Designing a minibinder against a tetratricopeptide repeat protein

A phenylalanine stands out on the target, a tetratricopeptide repeat protein from Carnobacteriaceae, where it meets two helices of an 88-residue minibinder. Each step below changes the current lead, the best design so far. All structures and outcomes come from computation, with nothing measured experimentally.

Target sequence: MSEMKNEKAIIIPFIPTSDFYFQRGIKAFQKNDMTKAKEYLLRASTLSKTEEERIFALCQLAICHQQTGEFSESMEILEELIQSDGDIFPEAYYFQANNYAFLDELEKSLELVNQYLELEPDGDFTEEAESLKQVIEIEIKDY

Starting binder: SMSERQVRISAAIAIRFIKGALKKLGDKDLQKKFDAITKGTTKPDLKKLKAILKEAQERYGGDDQEDPLASATLIWNLRRLVKLREAS

Structure prediction before any mutation:
């Protein structure tokens, strides 16, 4: 059922797209196969034809790096997204704040959380950013 | 290894991703269960947390998900929170 294969003279090319690899990356991530998830998401970013495709693939790749403890790799990607797309993808500030929080660099994390909240007072991660901010502020005051 | 502060912060972040994913998926049943075990704590009961992870894997772990990104986010962060609880 998977295919009605005619091995002769089929002229319907299969050309992998950014979306093809993005979906495979998400499936690998879902199955906890981070090696494949990272490989597919990197390829999705390379094949991207729109800024939106590039941003989504790179952001998810940065999250995969973060989840596997590869904080330097995650932060490098997010720093570039902030530099190039921070005004149209402010979520990069929130995800980068998470990296700094994981590394116990709480003042830097707070700075990035505040930048996200300034840009997105009612955004997709505003509740999460406000929650992170409150946690950070409590932890800093206990010092 | 992670300090107690790093564990608390890591758990808080994971909890927020799980809640966001459950809201995106519209799963009121799992929302209620997860809210109940995380009320006032970043250290939910491990047995109940594992049960929620199992239900999430059954509902969202297969192919052909309506929202694959939210499904993956939910399952990955539930696994992370379980690992944080087992290490503490």
């Amino acid at each position: 059922m998977s295919e009605m294969k005619n091995e002769k003279a089929i002229i319907i090319p299969f050309i992998p797209t950014s979306d093809f690899y993005f979906q495979r990356g998400i499936k690998a991530f879902q199955k906890n196969d981070m090696t494949k998830a990272k490989e597919y998401l990197l390829r999705a970013s390379t094949l991207s034809k729109t800024e939106e495709e590039r941003i989504f693939a790179l952001c998810q790749l940065a999250i995969c790096h973060q989840q596997t403890g590869e904080f330097s790799e995650s932060m490098e990607i997010l720093e570039e997204l902030i530099q190039s797309d921070g005004d149209i993808f402010p979520e990069a500030y929130y995800f980068q704040a998470n990296n700094y929080a994981f590394l116990d660099e709480l003042e830097k994390s707070l700075e990035l959380v505040n930048q996200y909240l300034e840009l997105e007072p009612d955004g997709d991660f505003t509740e999460e950013a406000e929650s992170l901010k409150q946690v950070i502020e409590i932890e800093i005051k206990d010092y | 290894s992670m300090s107690e502060r790093q564990v608390r912060i890591s758990a808080a972040i994971a909890i927020r991703f799980i809640k966001g994913a459950l809201k995106k998926l519209g799963d009121k049943d799992l929302q209620k269960k997860f809210d109940a075990i995380t009320k006032g704590t970043t250290k939910p009961d491990l047995k109940k947390l594992k049960a929620i992870l199992k239900e999430a894997q059954e509902r969202y772990g297969g192919d052909d998900q309506e929202d694959p990104l939210a499904s993956a986010t939910l399952i990955w962060n539930l696994r992370r929170l379980v690992k944080l609880r087992e290490a503490s």

Step 1. Problem: What happens on changing the binder's arginine 5 to isoleucine, in helix 1? Solution: The variant is expected to be a weaker binder. Arg5 forms a salt bridge with target Asp104 and rests against Leu106 and Glu139. The variant cannot be placed reliably, but losing that charge pairing is a likely cost.

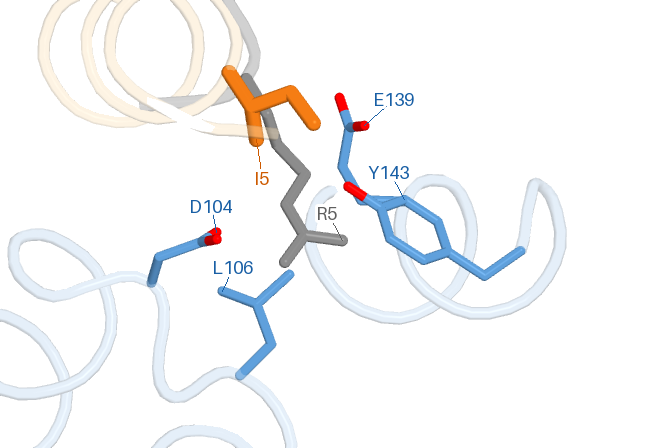
Arginine 5 (gray) to isoleucine (orange), laid onto the earlier pose, with target Asp104, Leu106 and Glu139 in blue. In every panel, a dashed line is a polar contact in that particular model; the text counts only contacts that most of the models share.

Step 2. Problem: What about serine 10 to glutamate, isoleucine 13 to lysine and arginine 16 to leucine, all in helix 1? Solution: A much weaker binder is expected, with no dependable pose. Ser10 and Ile13 originally touch the target's phenylalanine, Phe102, while Arg16 pairs with target Glu127. Placing charges beside the nonpolar ring may hurt, though no change is isolated.

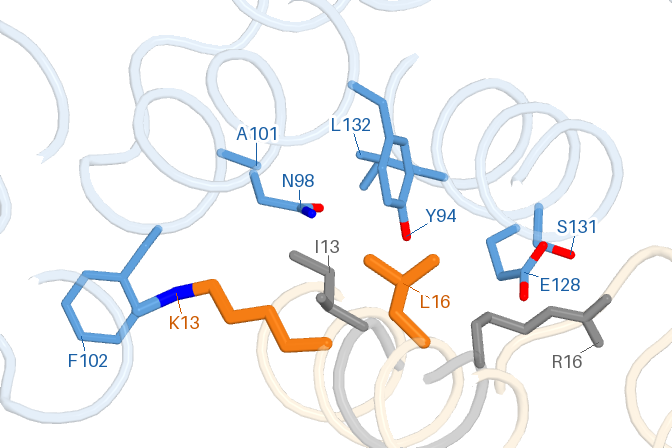
Arginine 16 to leucine and isoleucine 13 to lysine, with target Phe102, Glu128 and Leu132.

Step 3. Problem: How do glutamine 6 to phenylalanine, alanine 12 to valine and isoleucine 75 to serine fare? Solution: Together they are expected to weaken binding. Gln6 hydrogen-bonds to the backbone of target Phe102, which a phenylalanine side chain cannot do, while Ala12 and helix 4's Ile75 only graze the target. That bond may matter, but the variant's placement is uncertain.

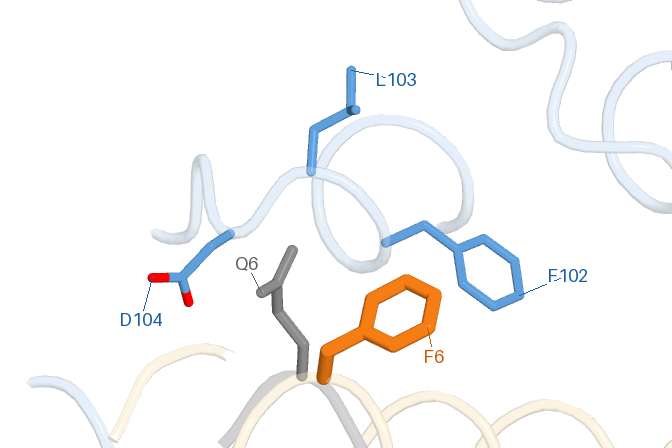
Glutamine 6 to phenylalanine, with target Phe102, Leu103 and Asp104.

Step 4. Problem: What does changing arginine 16 to lysine do? Solution: This is expected to be a weaker binder. Arg16 pairs with target Glu127 and lies against Glu128 and Ser131. Lysine keeps the charge, so shape may matter here, although there is no trustworthy pose to check.

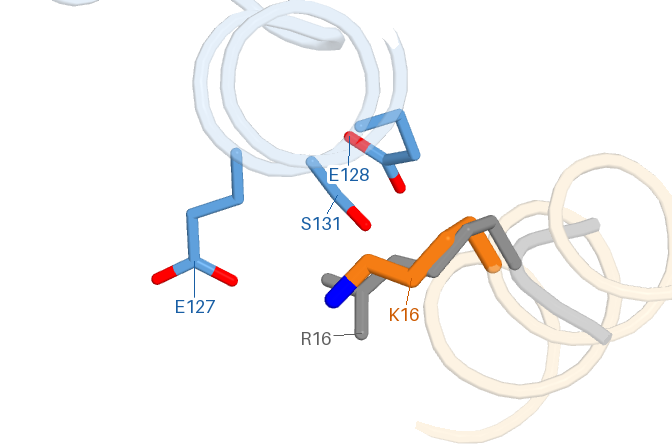
Arginine 16 to lysine, with target Glu127, Glu128 and Ser131.

Step 5. Problem: And leucine 69 to methionine, in helix 4? Solution: Expected binding is about the same, so the starting design remains the current lead. Methionine settles against target Ile26 and Gln60, which leucine only brushes, but the closer contact brings no evident benefit.

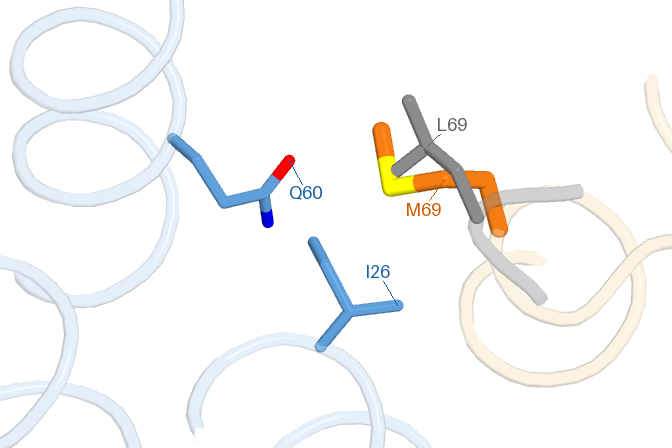
Leucine 69 to methionine, with target Ile26 and Gln60.

Step 6. Problem: What follows from phenylalanine 17 to glutamine, in helix 1? Solution: The result is expected to be a much stronger binder and becomes the current lead. Phe17 leans on target Phe95, whereas Gln17 lightly touches target Tyr94 and Asn98. A slimmer, polar side chain may suit these neighbors, but the contacts alone do not explain so large a gain.

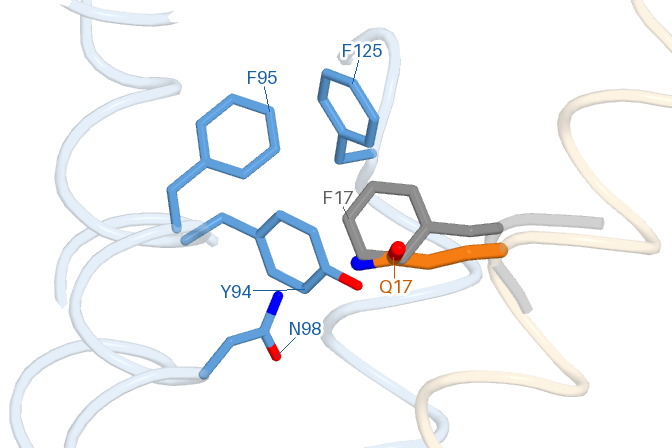
Phenylalanine 17 to glutamine, with target Tyr94, Phe95 and Asn98.

Step 7. Problem: With Gln17 in place, how does arginine 16 to valine fare? Solution: No real change in binding is expected, and arginine stays. In the current lead, Arg16 no longer makes its salt bridge, and valine covers the same target residues, Glu128 and Ser131. The charge appears dispensable here.

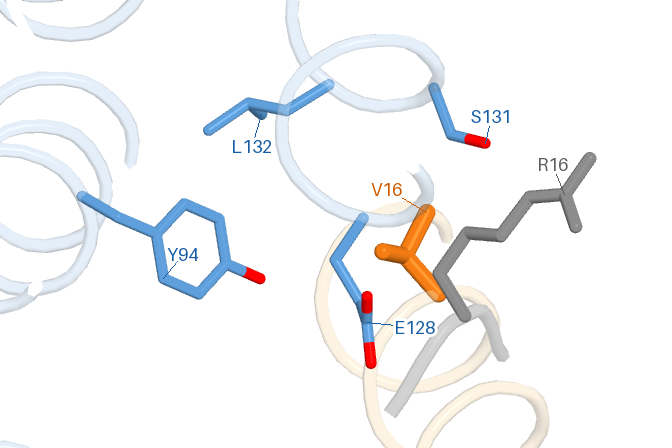
Arginine 16 to valine, with target Glu128, Ser131 and Leu132.

Step 8. Problem: What about arginine 5 to threonine? Solution: Binding is expected to be much weaker. No reliable pose emerges, but a short, neutral side chain cannot replace the salt bridge to target Asp104 and probably has trouble reaching Leu106 and Glu139.

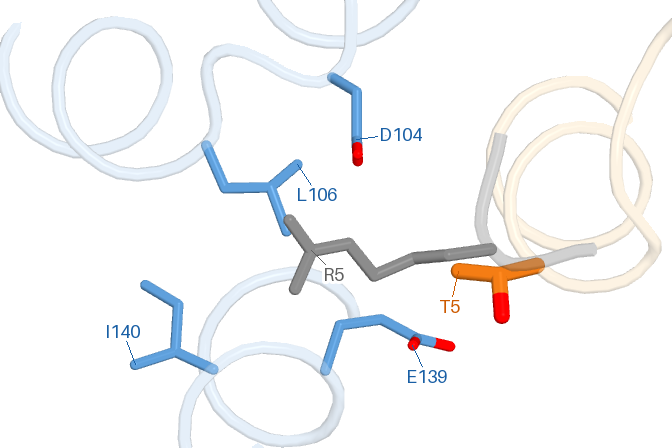
Arginine 5 to threonine, with target Asp104, Leu106 and Glu139.

Step 9. Problem: What if arginine 5 to isoleucine joins arginine 16 to glycine and, in a loop, aspartate 63 to serine? Solution: The combination is expected to be a much weaker binder. Ile5 still touches target Glu139 but loses Asp104 and Leu106. Gly16 barely meets the target, and Ser63 gives up a salt bridge to target Lys31. Any of these losses could contribute.

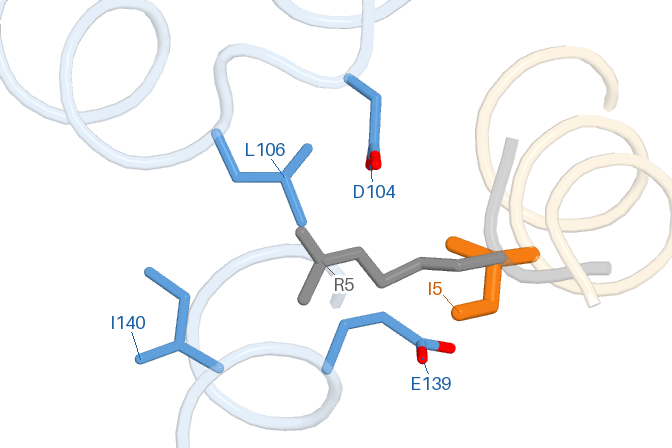
Arginine 5 to isoleucine, with target Asp104, Leu106 and Glu139.

Step 10. Problem: How does arginine 5 to tyrosine compare? Solution: A much weaker binder is expected, and its placement is unresolved. Tyrosine offers bulk but no positive charge for target Asp104. With isoleucine and threonine also falling short, arginine's charge and reach look important.

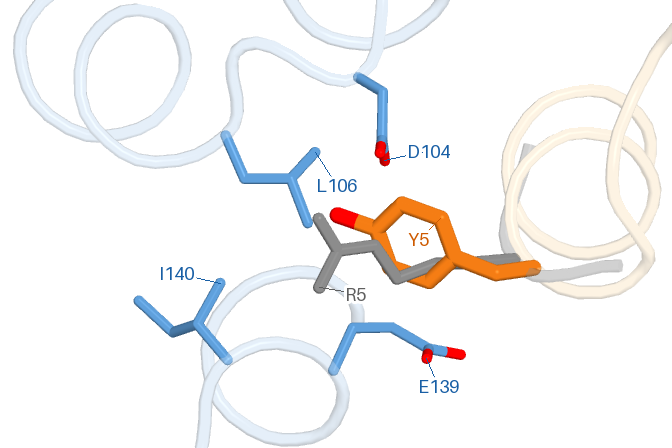
Arginine 5 to tyrosine, laid onto the earlier pose, with target Asp104, Leu106 and Glu139.

Step 11. Problem: What comes of isoleucine 13 to valine, glycine 61 to tyrosine and leucine 69 to glycine? Solution: This variant is expected to bind much more weakly. Ile13 sits against target Asn98, Phe102 and Leu132, while Gly61 and Leu69 hardly touch the target. Reduced packing, a strained loop or a loosened helix 4 could be responsible, but without a credible pose these remain guesses.

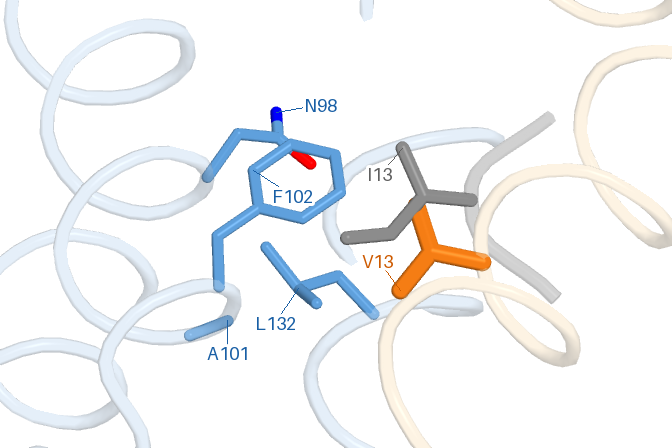
Isoleucine 13 to valine, with target Asn98, Phe102 and Leu132.

Step 12. Problem: What does changing arginine 16 to isoleucine do? Solution: It is expected to give a much stronger binder, which becomes the current lead. Ile16 retains contact with target Glu128 and Ser131 and adds Leu132. Valine, one carbon smaller, does not pack against that leucine, so the added hydrophobic contact plausibly explains the gain.

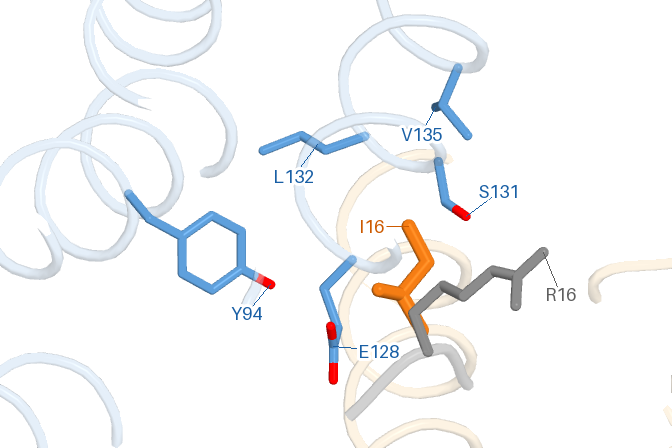
Arginine 16 to isoleucine, with target Glu128, Ser131 and Leu132.

Step 13. Problem: How about isoleucine 13 to valine, aspartate 63 to serine and isoleucine 75 to valine? Solution: Weaker binding is expected. Val13 keeps target Phe102 but trades Leu132 for Asn98. Ser63 loses a salt bridge, in this lead made with target Lys27, and Val75 has no consistent contact. The binder's Trp76 also loses its hydrogen bond to target Gln67, so the blame cannot be assigned.

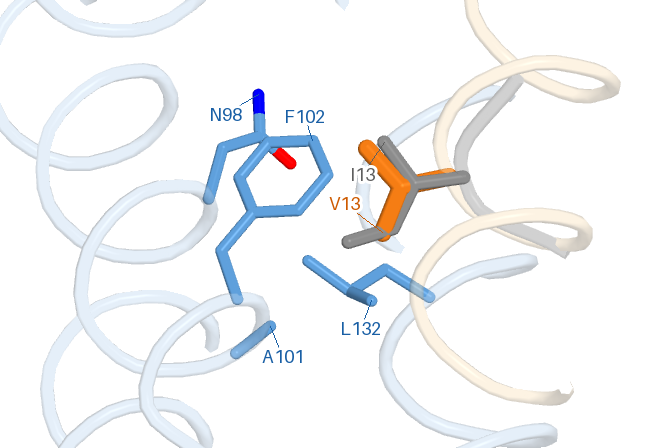
Isoleucine 13 to valine, with target Asn98, Phe102 and Leu132.

Step 14. Problem: What happens with isoleucine 9 to valine, alanine 14 to tyrosine and tryptophan 76 to alanine? Solution: This is expected to be a stronger binder, and all three changes enter the current lead. In helix 1, Val9 preserves contact with target Ala101, Leu106 and Glu139, while Tyr14 reaches target Phe102, which alanine does not. In helix 4, Ala76 keeps target Phe29 but loses Met34 and Gln67. The new aromatic contact may help, as may a new hydrogen bond from binder Gln17 to target Tyr94, but no change is tested alone.

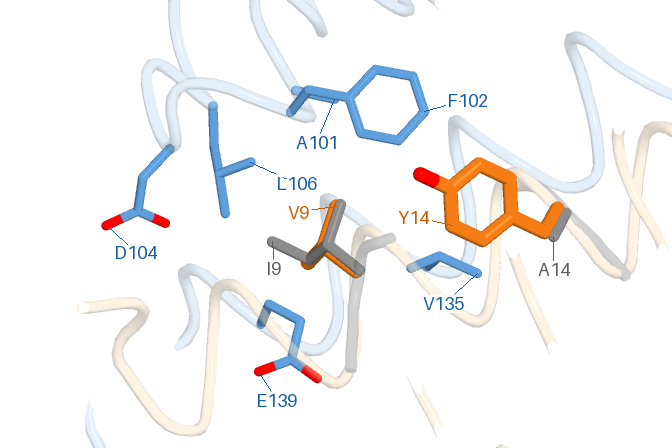
Isoleucine 9 to valine and alanine 14 to tyrosine, with target Ala101, Phe102 and Leu106.

Step 15. Problem: What of tyrosine 14 to arginine, isoleucine 16 to leucine and asparagine 77 to phenylalanine? Solution: The expectation is a weaker binder. Arg14 still meets target Phe102, Leu16 loses target Glu128, and helix 4's Phe77 rests on target Ile63 and Gln67. Binder Gln17 shifts its hydrogen bond from target Tyr94 to Gln66. The new contacts apparently fail to offset the losses.

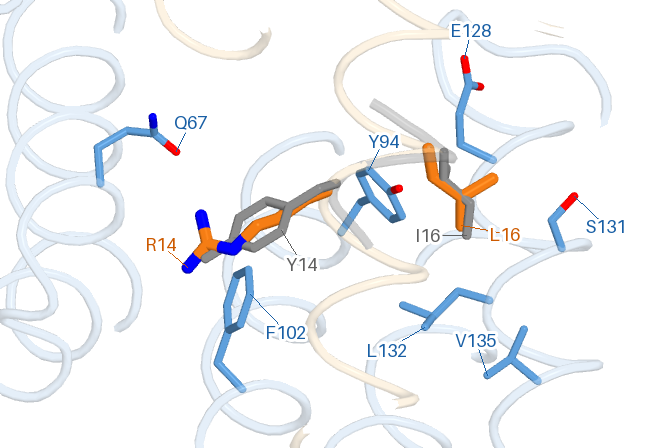
Isoleucine 16 to leucine and tyrosine 14 to arginine, with target Phe102, Glu128 and Leu132.

Step 16. Problem: How does leucine 69 to arginine fare? Solution: It is expected to bind about equally well and is not kept. Arg69 lies against target Phe22 and Ile26, where leucine skims Ile26 and Gln60. As with methionine, extra contact here seems to count for little.

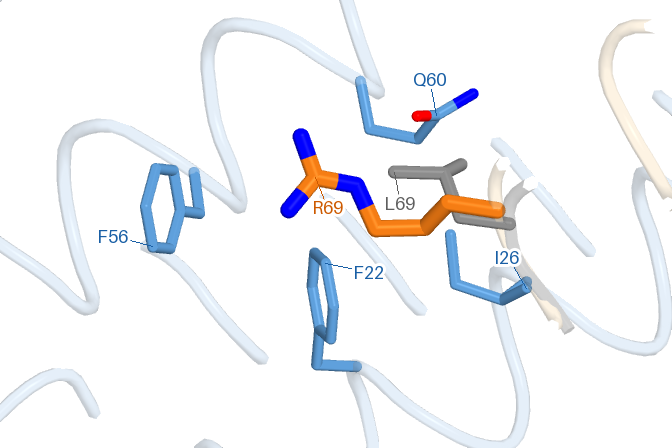
Leucine 69 to arginine, with target Phe22, Ile26 and Gln60.

Step 17. Problem: What about tyrosine 14 to arginine, leucine 69 to asparagine and arginine 80 to alanine? Solution: Expected binding is essentially unchanged, and the current lead stands. Arg14 keeps contact with target Phe102 and hydrogen-bonds to Gln67, perhaps compensating as helix 4's Ala80 largely lets go of that glutamine. Asn69 stays peripheral.

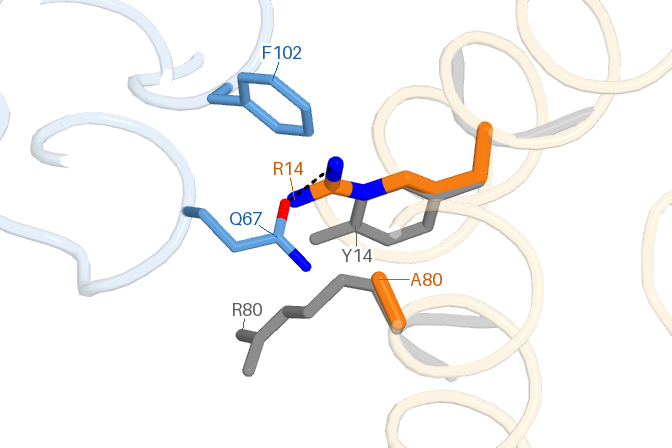
Tyrosine 14 to arginine and arginine 80 to alanine, with target Gln67 and Phe102.

The best design overall comes from step 14. It carries Val9, Tyr14, Ile16, Gln17 and Ala76, and is expected to be a much stronger binder than the start.

Final binder: SMSERQVRVSAAIYIIQIKGALKKLGDKDLQKKFDAITKGTTKPDLKKLKAILKEAQERYGGDDQEDPLASATLIANLRRLVKLREAS

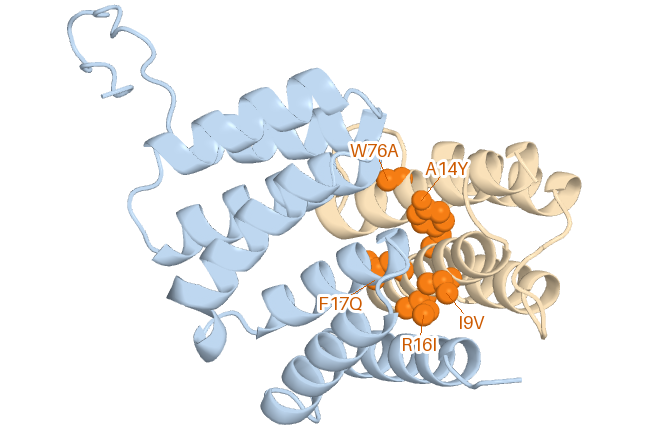
The final complex, with the target pale blue, the binder pale orange and side chains that differ from the start as orange spheres.

What does this target want from a binder? The predictions favor an interface carried largely by helix 1. Single changes support arginine at position 5 beside target Asp104, isoleucine at 16 reaching target Leu132, and glutamine over phenylalanine at 17 near target Tyr94. Less directly, combined changes suggest surrounding target Phe102 with a hydrogen-bonding Gln6, a small Ser10, a hydrophobic Ile13 and a large side chain, tyrosine or arginine, at 14. A branched hydrophobic residue at 9 covers target Ala101 and Leu106.

Helix 4 rests near target Phe29, Gln30 and Gln67 and appears more forgiving, accepting alanine at 76 in combination and several side chains at 69. The predictions argue against neutral replacements for Arg5, against lysine at 16 and, more tentatively, against shrinking Ile13 or adding charges at 10 and 13.